# Side-chain substitutions in a minibinder against a Bacillota DUF4258 protein

Target, a DUF4258 domain-containing protein from Bacillota: MSAKVIKAFRKRIEENVKKLFKEGSVKWDPHALAELDNDDITTEEVKAAIDSIELIELYWTHGYYSPKCLLYISIPGKPHTHIVTILSDTHVYVKTGYIVSDAKKFKSDGKTRVKDFEK

Starting minibinder, 94 residues: SSEDAEIVAELRSLLRRLLSAGYPPPPPPPFFEDDEDGDDFDDDEPYVRFSFGDDGLTFEASDEGNTEFRQIALADMLYFALRLFSKDLSAAAQ

In silico complex, binder last:
């Protein structure tokens, strides 16, 4: 894929997530609600910060349906936060969300994955 | 827009090249309904991952010897991208 296509692809995913969130077309997995509550993050705080999202990764575990989107989100007053979503034509499904705390997995920017075997 | 059409043409070309290389075609992507597939993302589960950076898209697979799984994930990414650009809101109304 060309750099132009990659940028457009990343942007289109972010735009669709933002649009569906603003329309109220969001479904929250009970696990996501529990994880966010444990980190003292409300769904209202996520919705209010939705314009800050950045798509960091797309991943597949089984190669089916739609990929999981790992989104960085900047919530005022909170450390770096991740939200994992599935994007459909009609809804965003929030599968989990948490404060980024594992420096073995992500660097201090909360956006760059640490690769053990490459270092 | 004409930019979307150029993007779709590139994505279709990439997908045709992938399929013509003799790899098995991926299953057609169904639309995603309620969270029946809200499966766990565990440590030992194989994955394919695309990471967005300032200068591109980085590909990583947990099982580098599994060529079939990698090709299925590449095809699924291309199908997902085509769906996003081809289904921009006008297609959803049809």
């Amino acid at each position: 894929m060309s750099a132009k296509v990659i940028k457009a692809f990343r942007k289109r995913i972010e735009e669709n997530v933002k649009k569906l969130f603003k329309e109220g077309s969001v479904k929250w997995d009970p696990h996501a609600l529990a994880e966010l509550d444990n980190d003292d993050i409300t769904t209202e705080e996520v919705k209010a910060a939705i314009d800050s999202i950045e798509l960091i990764e797309l991943y597949w575990t089984h190669g089916y349906y739609s990929p999981k989107c790992l989104l960085y989100i900047s919530i005022p007053g909170k450390p770096h936060t991740h939200i994992v979503t599935i994007l459909s034509d009609t809804h965003v499904y929030v599968k989990t969300g948490y404060i980024v705390s594992d420096a073995k997995k992500f660097k201090s920017d909360g956006k760059t994955r640490v690769k053990d075997f490459e270092k | 827009s004409s930019e979307d059409a150029e993007i779709v043409a590139e994505l279709r070309s990439l997908l045709r090249r992938l399929l013509s290389a003799g790899y098995p075609p991926p299953p057609p992507p169904p639309f995603f309904e309620d969270d029946e597939d809200g499966d766990d993302f565990d440590d030992d589960e194989p994955y394919v991952r695309f990471s967005f950076g300032d200068d591109g898209l980085t590909f990583e697979a947990s099982d580098e010897g599994n060529t079939e799984f990698r090709q299925i994930a590449l095809a699924d990414m291309l199908y997902f991208a085509l769906r996003l650009f081809s289904k921009d809101l006008s297609a959803a109304a049809q």

The site on the target had three parts. Its N-terminus and adjoining helix offered a hydrophobic surface (M1, V5, I6, F9, I13), which the binder covered with helices 1 and 3. A target strand, I56 to W60, paired with binder strand 1 through backbone hydrogen bonds. Next came the target's T61 to P67 loop and nearby I86 and Y93, which faced the binder's loops and helix 2.

All structures and binding effects described here were computed, and experiments would be needed to confirm them.

## Trial 1: L14E + A73K + D76T

In helix 1, L14 rested against target M1. In helix 3, A73 grazed target W60 and D76 lay against it.

The variant ranked better than the start and became the running best. E14 kept the M1 contact and hydrogen-bonded to its backbone, K73 bonded to the backbone of target Y64, and T76 touched target W60 and Y65. Threonine probably suited these aromatic neighbours better than a carboxylate, which is costly to pull out of water, though no substitution was tested alone.

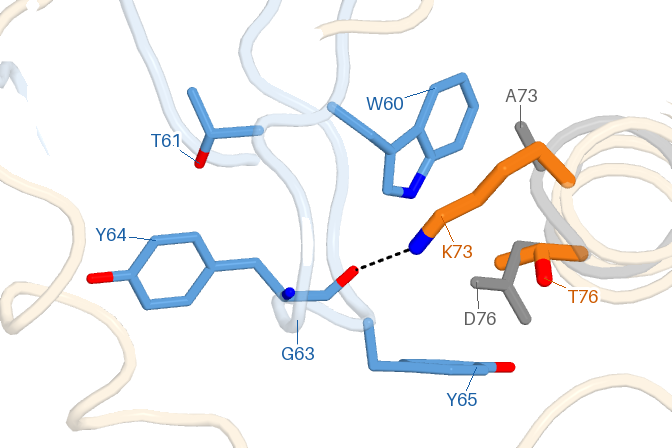
D76T and A73K near target W60, Y64 and Y65, with old side chains gray, new ones orange and target residues blue. Only one of the repeated predictions is pictured each time, with dashes for its possible hydrogen bonds; the text goes by what most predictions agree on, which may be fewer bonds.

## Trial 2: F32L + D37Y + D40I

Binder loop residue F32 leaned on target Y65. In helix 2, D37 only brushed target Y64, and D40 had no lasting partner.

Tighter binding was predicted, and all three substitutions were carried forward. Y37 lay against target Y64, S66 and I86, while L32 and I40 made only marginal contacts. The added packing may have helped, as may the removal of charge from a very acidic stretch of the binder.

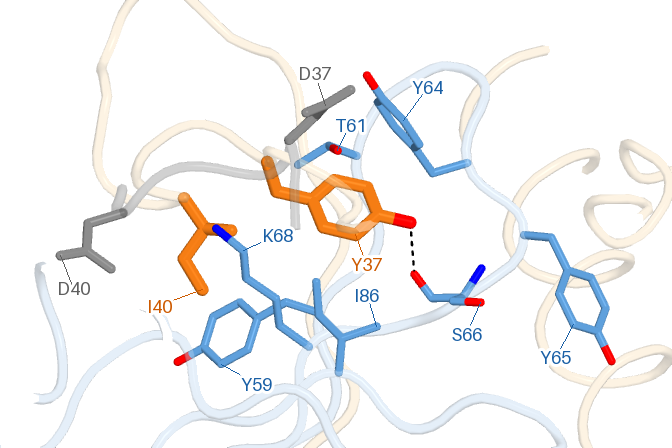
D37Y and D40I near target Y64, S66, K68 and I86, with the old binder laid onto the new pose.

## Trial 3: E6Q + V48I + L57R

E6 in helix 1 formed a salt bridge with target K4. In the binder's strands, V48 paired with target W60 and L57 touched target I6.

This design ranked far worse and was dropped. I48 preserved the valine's contacts, but Q6 lost the salt bridge and R57 lay against target A3 instead of I6. The lost charge pair and the trade of a hydrophobic leucine for arginine were both plausible causes.

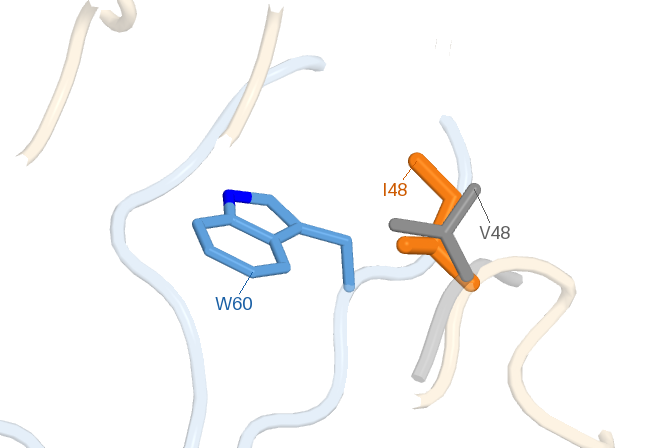
V48I beside target W60.

## Trial 4: P29Q + P30E

Both prolines sat in the loop after binder helix 1, where P29 touched target Y65 and P30 made no stable contact.

The pair ranked better, giving a new running best. Q29 hydrogen-bonded to the backbone of target G63 and Y65 and lay against Y64, while E30 stayed free. Unlike proline, glutamine can donate hydrogen bonds, which likely suited the exposed backbone of this target loop. Removing the prolines may also have let the binder loop settle differently.

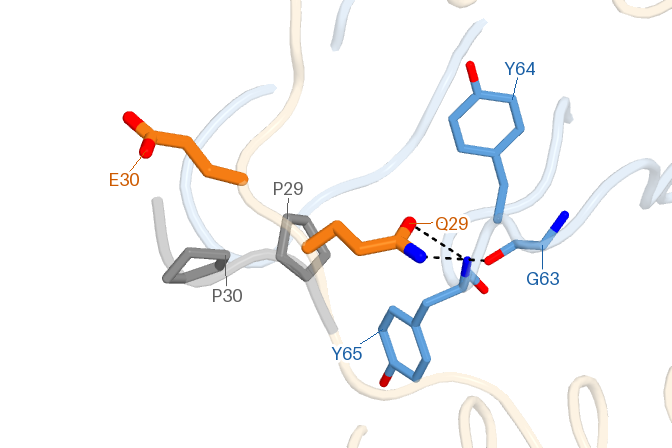
P29Q and P30E near target G63, Y64 and Y65.

## Trial 5: F31Y + E33P

In the same binder loop, F31 covered target I86 and Y93, while E33 had no regular partner.

Predicted binding was essentially unchanged, so the running best stood. Y31 added a hydrogen bond to target K95, and P33 met target Y93. Binder Q29 and E45 lost contacts with the target loop, perhaps cancelling those gains.

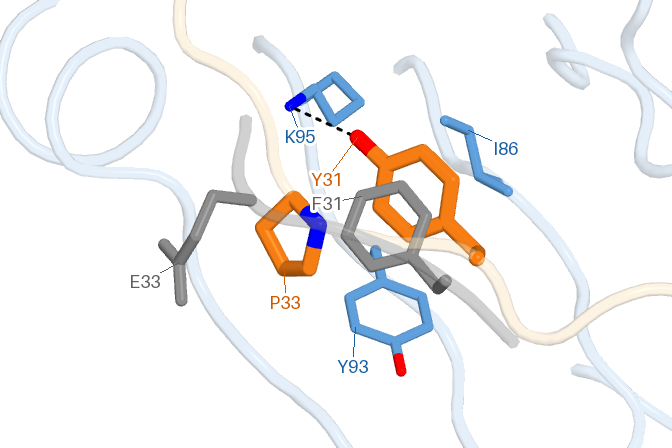
F31Y and E33P near target I86, Y93 and K95.

## Trial 6: F31Y + L84Q

F31 again started on target I86 and Y93. L84, in helix 3, nestled against target F9, R12 and I13.

The variant was predicted to bind more weakly and was set aside. Y31 again reached target K95, while Q84 exchanged its packing for hydrogen bonds to target R12 and N16. Since F31Y had been tolerated in trial 5, the likelier cause was a polar amide replacing leucine on a hydrophobic patch.

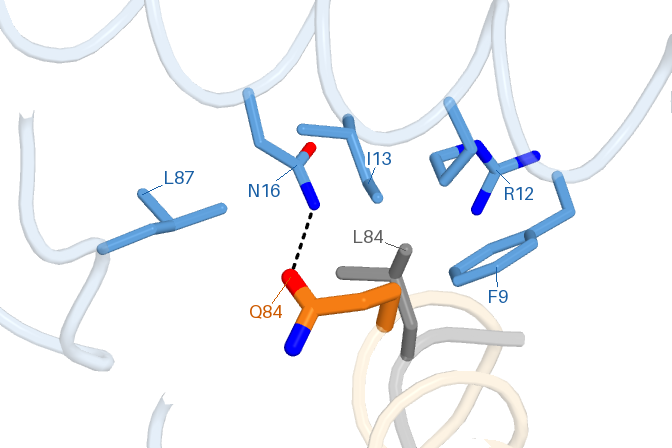
L84Q among target F9, R12, I13 and N16.

## Trial 7: F31Y + E33P + Q71L

The substitutions of trial 5 returned, joined by one in helix 3. Of the old residues, only F31 engaged the target, at I86 and Y93.

The combination ranked worse and was not kept. None of the new residues held a stable contact, and binder P26 and P28 left target Y65. The binder loop apparently shifted, but the contacts did not explain why adding Q71L would move it.

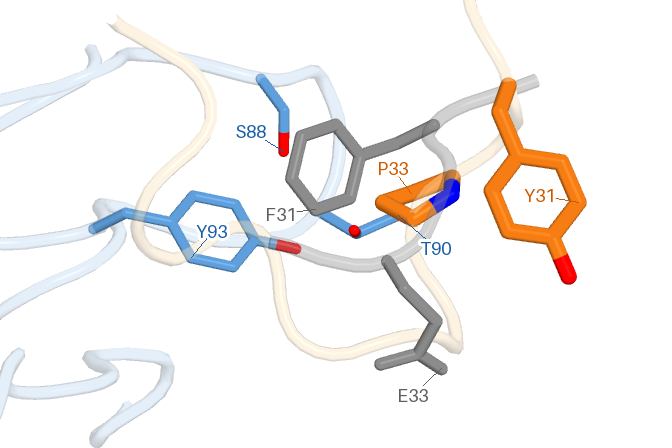
F31Y and E33P near target S88, T90 and Y93, with the old binder laid onto the new pose.

## Trial 8: G56S + R70T

G56, in the loop between the binder's strands, skimmed target I6. R70 in helix 3 had no persistent contact.

The ranking hardly moved, and neither substitution was adopted. S56 and T70 remained just as peripheral, which probably explained the indifference.

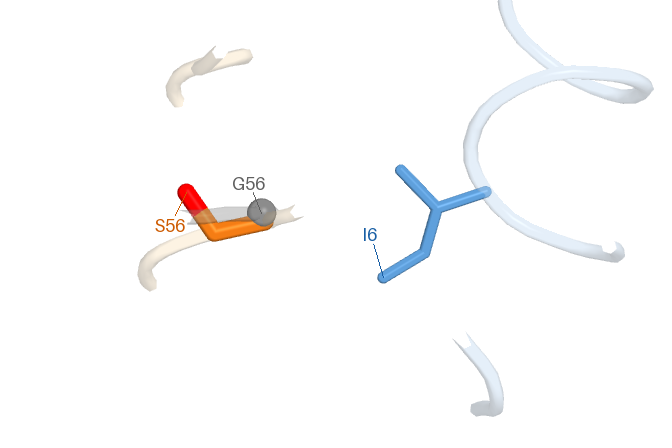
G56S beside target I6.

## Trial 9: F31Y + G56S

This trial recombined two loop substitutions, at F31 (on target I86 and Y93) and G56 (at the edge of target I6).

It ranked level with the running best, which stayed in place. Y31 bonded to target K95, but binder Q29 again lost contacts with target Y64 and Y65, suggesting another even trade.

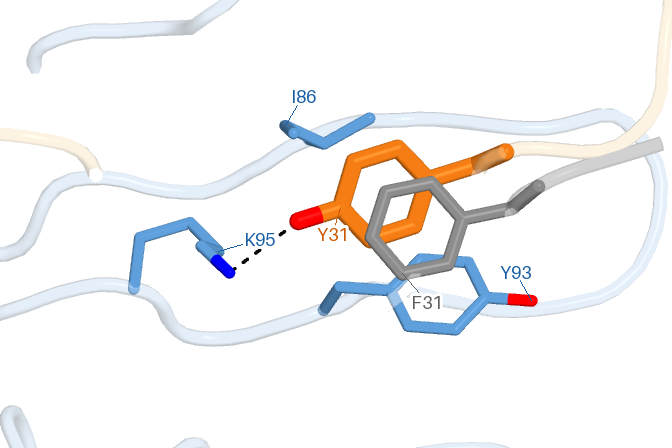
F31Y near target I86, Y93 and K95.

## Trial 10: F31V + I40Q + Y47F

F31 contacted target I86 and Y93, I40 grazed target K68, and Y47, just before strand 1, rested on target Y59.

No clear change in binding was predicted, and the variant was left behind. V31 retained both partners, Q40 stayed marginal, and F47 touched the target only lightly. Position 31 thus seemed not to require an aromatic ring.

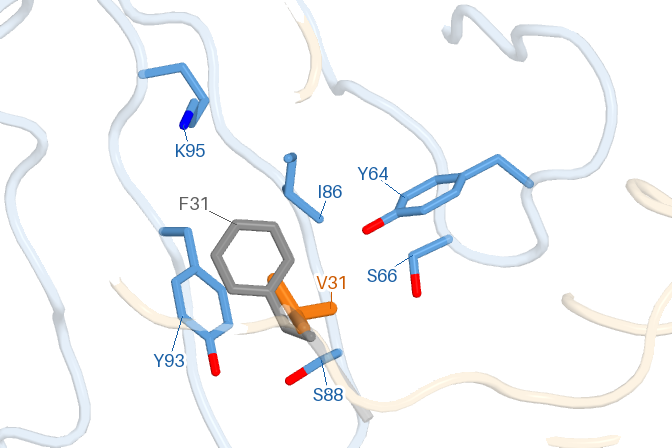
F31V near target I86, Y93 and K95.

## Trial 11: E45I + N66D + K87P

In the binder's loops, E45 hydrogen-bonded to target H62 and N66 was unengaged. K87, late in helix 3, formed a salt bridge with target D89.

The result ranked about the same and was not retained. I45 lay against target T61, while D66 and P87 had no stable partners. The lost polar interactions were probably worth little, as is common where water competes for them.

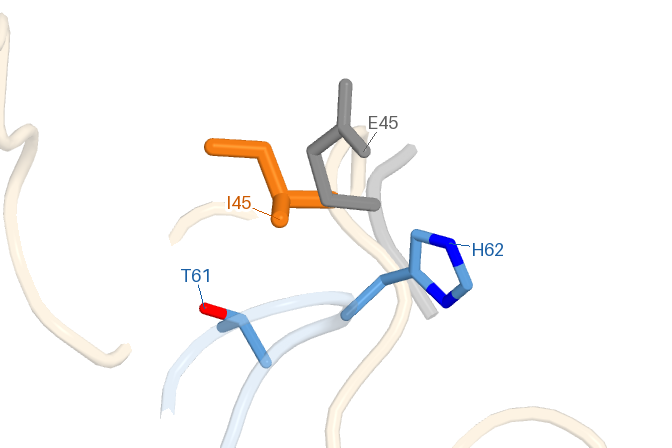
E45I near target T61 and H62.

## Trial 12: G56S + Y79F

G56 lightly touched target I6, and Y79 in helix 3 leaned on target Y65.

Predicted binding stayed similar, leaving the running best unchanged. S56 remained marginal and F79 kept the Y65 contact, so the binder tyrosine's hydroxyl appeared dispensable.

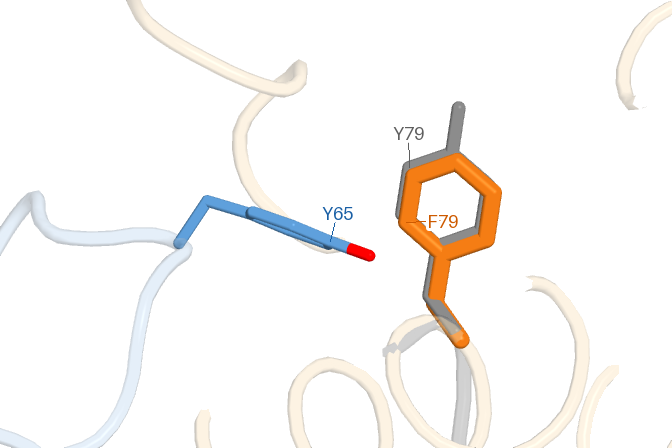
Y79F beside target Y65.

## Trial 13: Y37W + I40K + R83E

Y37 touched target Y64, K68 and I86 and bonded to the backbone of S66, while I40 brushed target K68. R83 in helix 3 engaged target Y65 and formed a salt bridge with D89.

Weaker binding was predicted, and the design was discarded. W37 moved to target K27, W28, Y93 and K95, and K40 made a backbone hydrogen bond to target K68. E83 kept Y65 but lost the salt bridge. Tryptophan's bulk may have displaced helix 2, and the other two substitutions risked repulsion from like charges on the target.

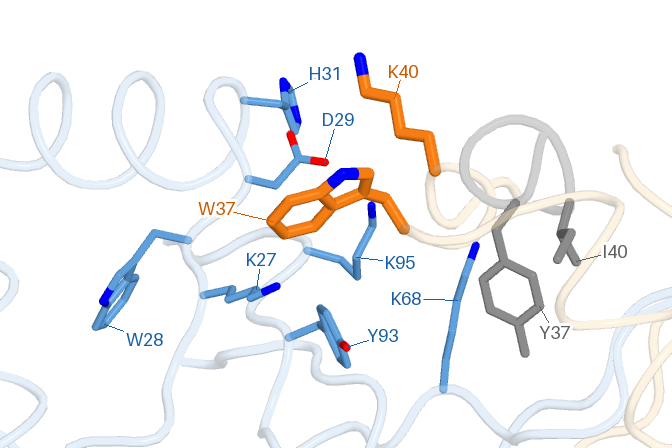
Y37W and I40K near target K27, W28, K68, Y93 and K95, with the old binder laid onto the new pose.

## Trial 14: E14D + P26I + Y37M

E14 held target M1, loop residue P26 touched target G63 and Y65, and Y37 sat among target Y64, S66, K68 and I86.

This variant roughly matched the running best without replacing it. D14 kept the backbone hydrogen bond to M1, I26 added target Y64, and M37 retained Y64 and K68. A flexible hydrophobic side chain could apparently stand in for the tyrosine.

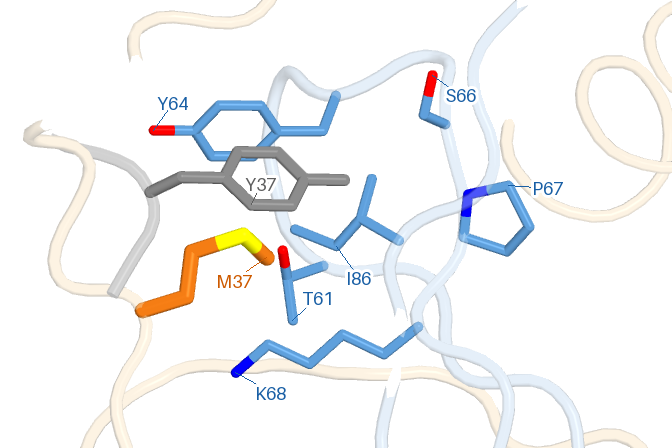
Y37M near target Y64, S66, K68 and I86.

## Trial 15: P26N + E36G + Y37F

P26 and Y37 began with the contacts just described, while E36 in helix 2 had no regular partner.

The ranking was again about even, and nothing was carried forward. N26 touched target G63 and Y64, but neither G36 nor F37 held onto the target. That this cost so little suggested that the contacts of Y37 were not the sole source of the gain in trial 2.

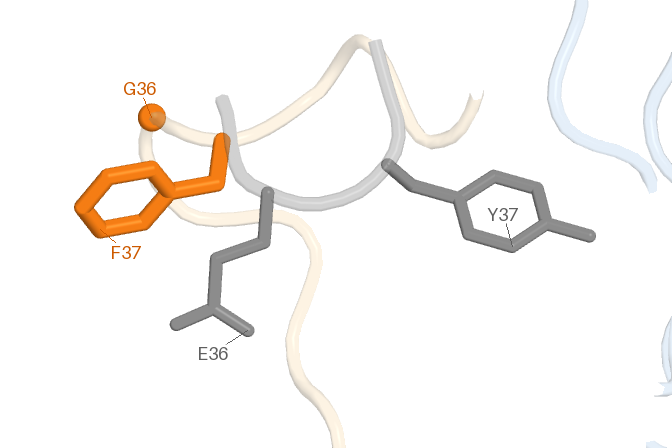
Y37F and E36G, with the old binder laid onto the new pose and no target residue close enough to draw.

## Trial 16: M77R + Y79E + A81V

All three positions lay in helix 3. M77 fitted against target M1, F9 and W60, Y79 against target Y65, and A81 against target F9.

The variant ranked far worse and was rejected. It could not be placed reliably on the target, so its contacts were unknown. Burying arginine among hydrophobic residues was a likely problem, although the acid at 79 or extra bulk at 81 could have contributed.

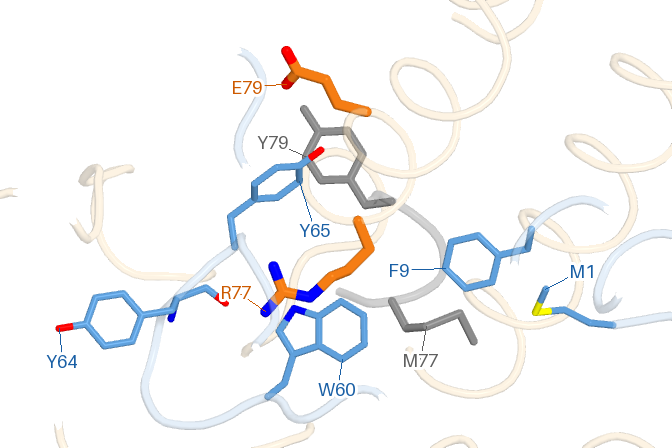
M77R and Y79E near target M1, F9, W60 and Y65, with the variant laid onto the earlier design's pose.

## Trial 17: E3V + E10L + L84F

In helix 1, E3 grazed target K4, while E10 hydrogen-bonded to target S2 and touched V5. L84 lay on target F9, R12 and I13.

This design was predicted to bind far more weakly and was not kept. V3 had no stable contact, L10 kept V5 but lost the S2 bonds, and binder E14 let go of target M1. F84 left F9 and I13, lying on target R12, N16 and L87. A loosened hold on the target's N-terminus, an oversized ring at 84, or both could have been responsible.

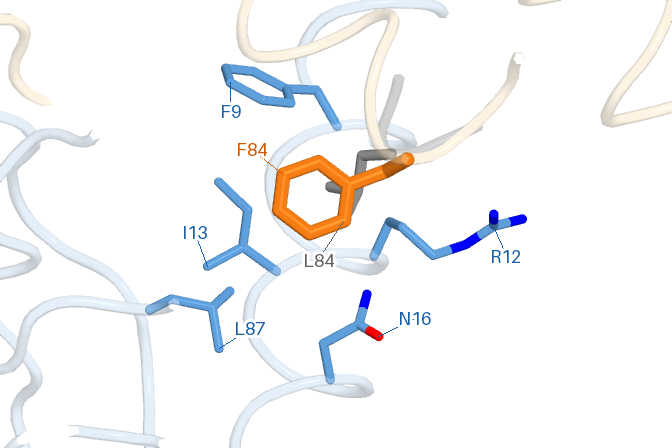
L84F among target F9, R12, I13, N16 and L87.

## The final design

The best design overall came from trial 4 and ranked far better than the start. It carried L14E + P29Q + P30E + F32L + D37Y + D40I + A73K + D76T.

Final sequence: SSEDAEIVAELRSELRRLLSAGYPPPPPQEFLEDDEYGDIFDDDEPYVRFSFGDDGLTFEASDEGNTEFRQIKLATMLYFALRLFSKDLSAAAQ

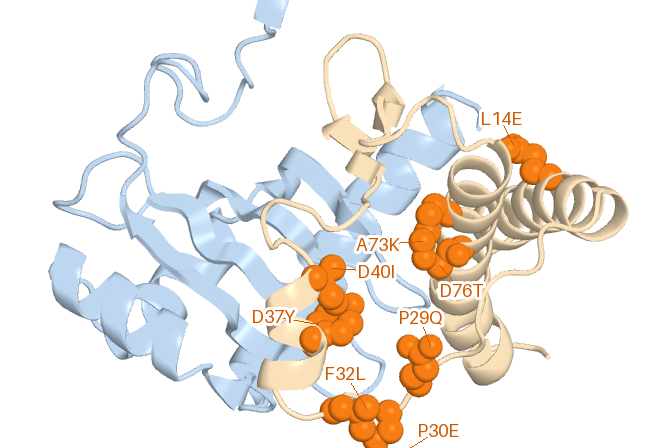
The final complex, with the target pale blue, the binder pale orange and side chains that differ from the start as orange spheres.

## What this target wants from a binder

The predictions favored a hydrophobic face on helix 3, with binder M77, F80, A81, L84 and F85 covering the surface around target F9, I13 and W60. Beside it, binder V48, F50 and F52 paired with the target strand, and L57 covered target I6.

Around that core, they favored polar side chains able to reach exposed backbone: binder E10 and an acid at 14 for the target's N-terminus, and Q29 and K73 for its T61 to Y65 loop. Uncharged residues at binder positions 37, 40 and 76 accompanied gains. Positions 26, 31, 45, 56 and 87 tolerated variation, and an extra hydrogen bond to target K95 brought no net benefit.

The predictions disfavored designs that put charge at binder positions 57, 77 or 79, glutamine or phenylalanine at 84, or tryptophan at 37, as well as those that gave up polar contacts of binder E6, E10 or R83. Each of these changes came with others, so the individual cautions remain inferences.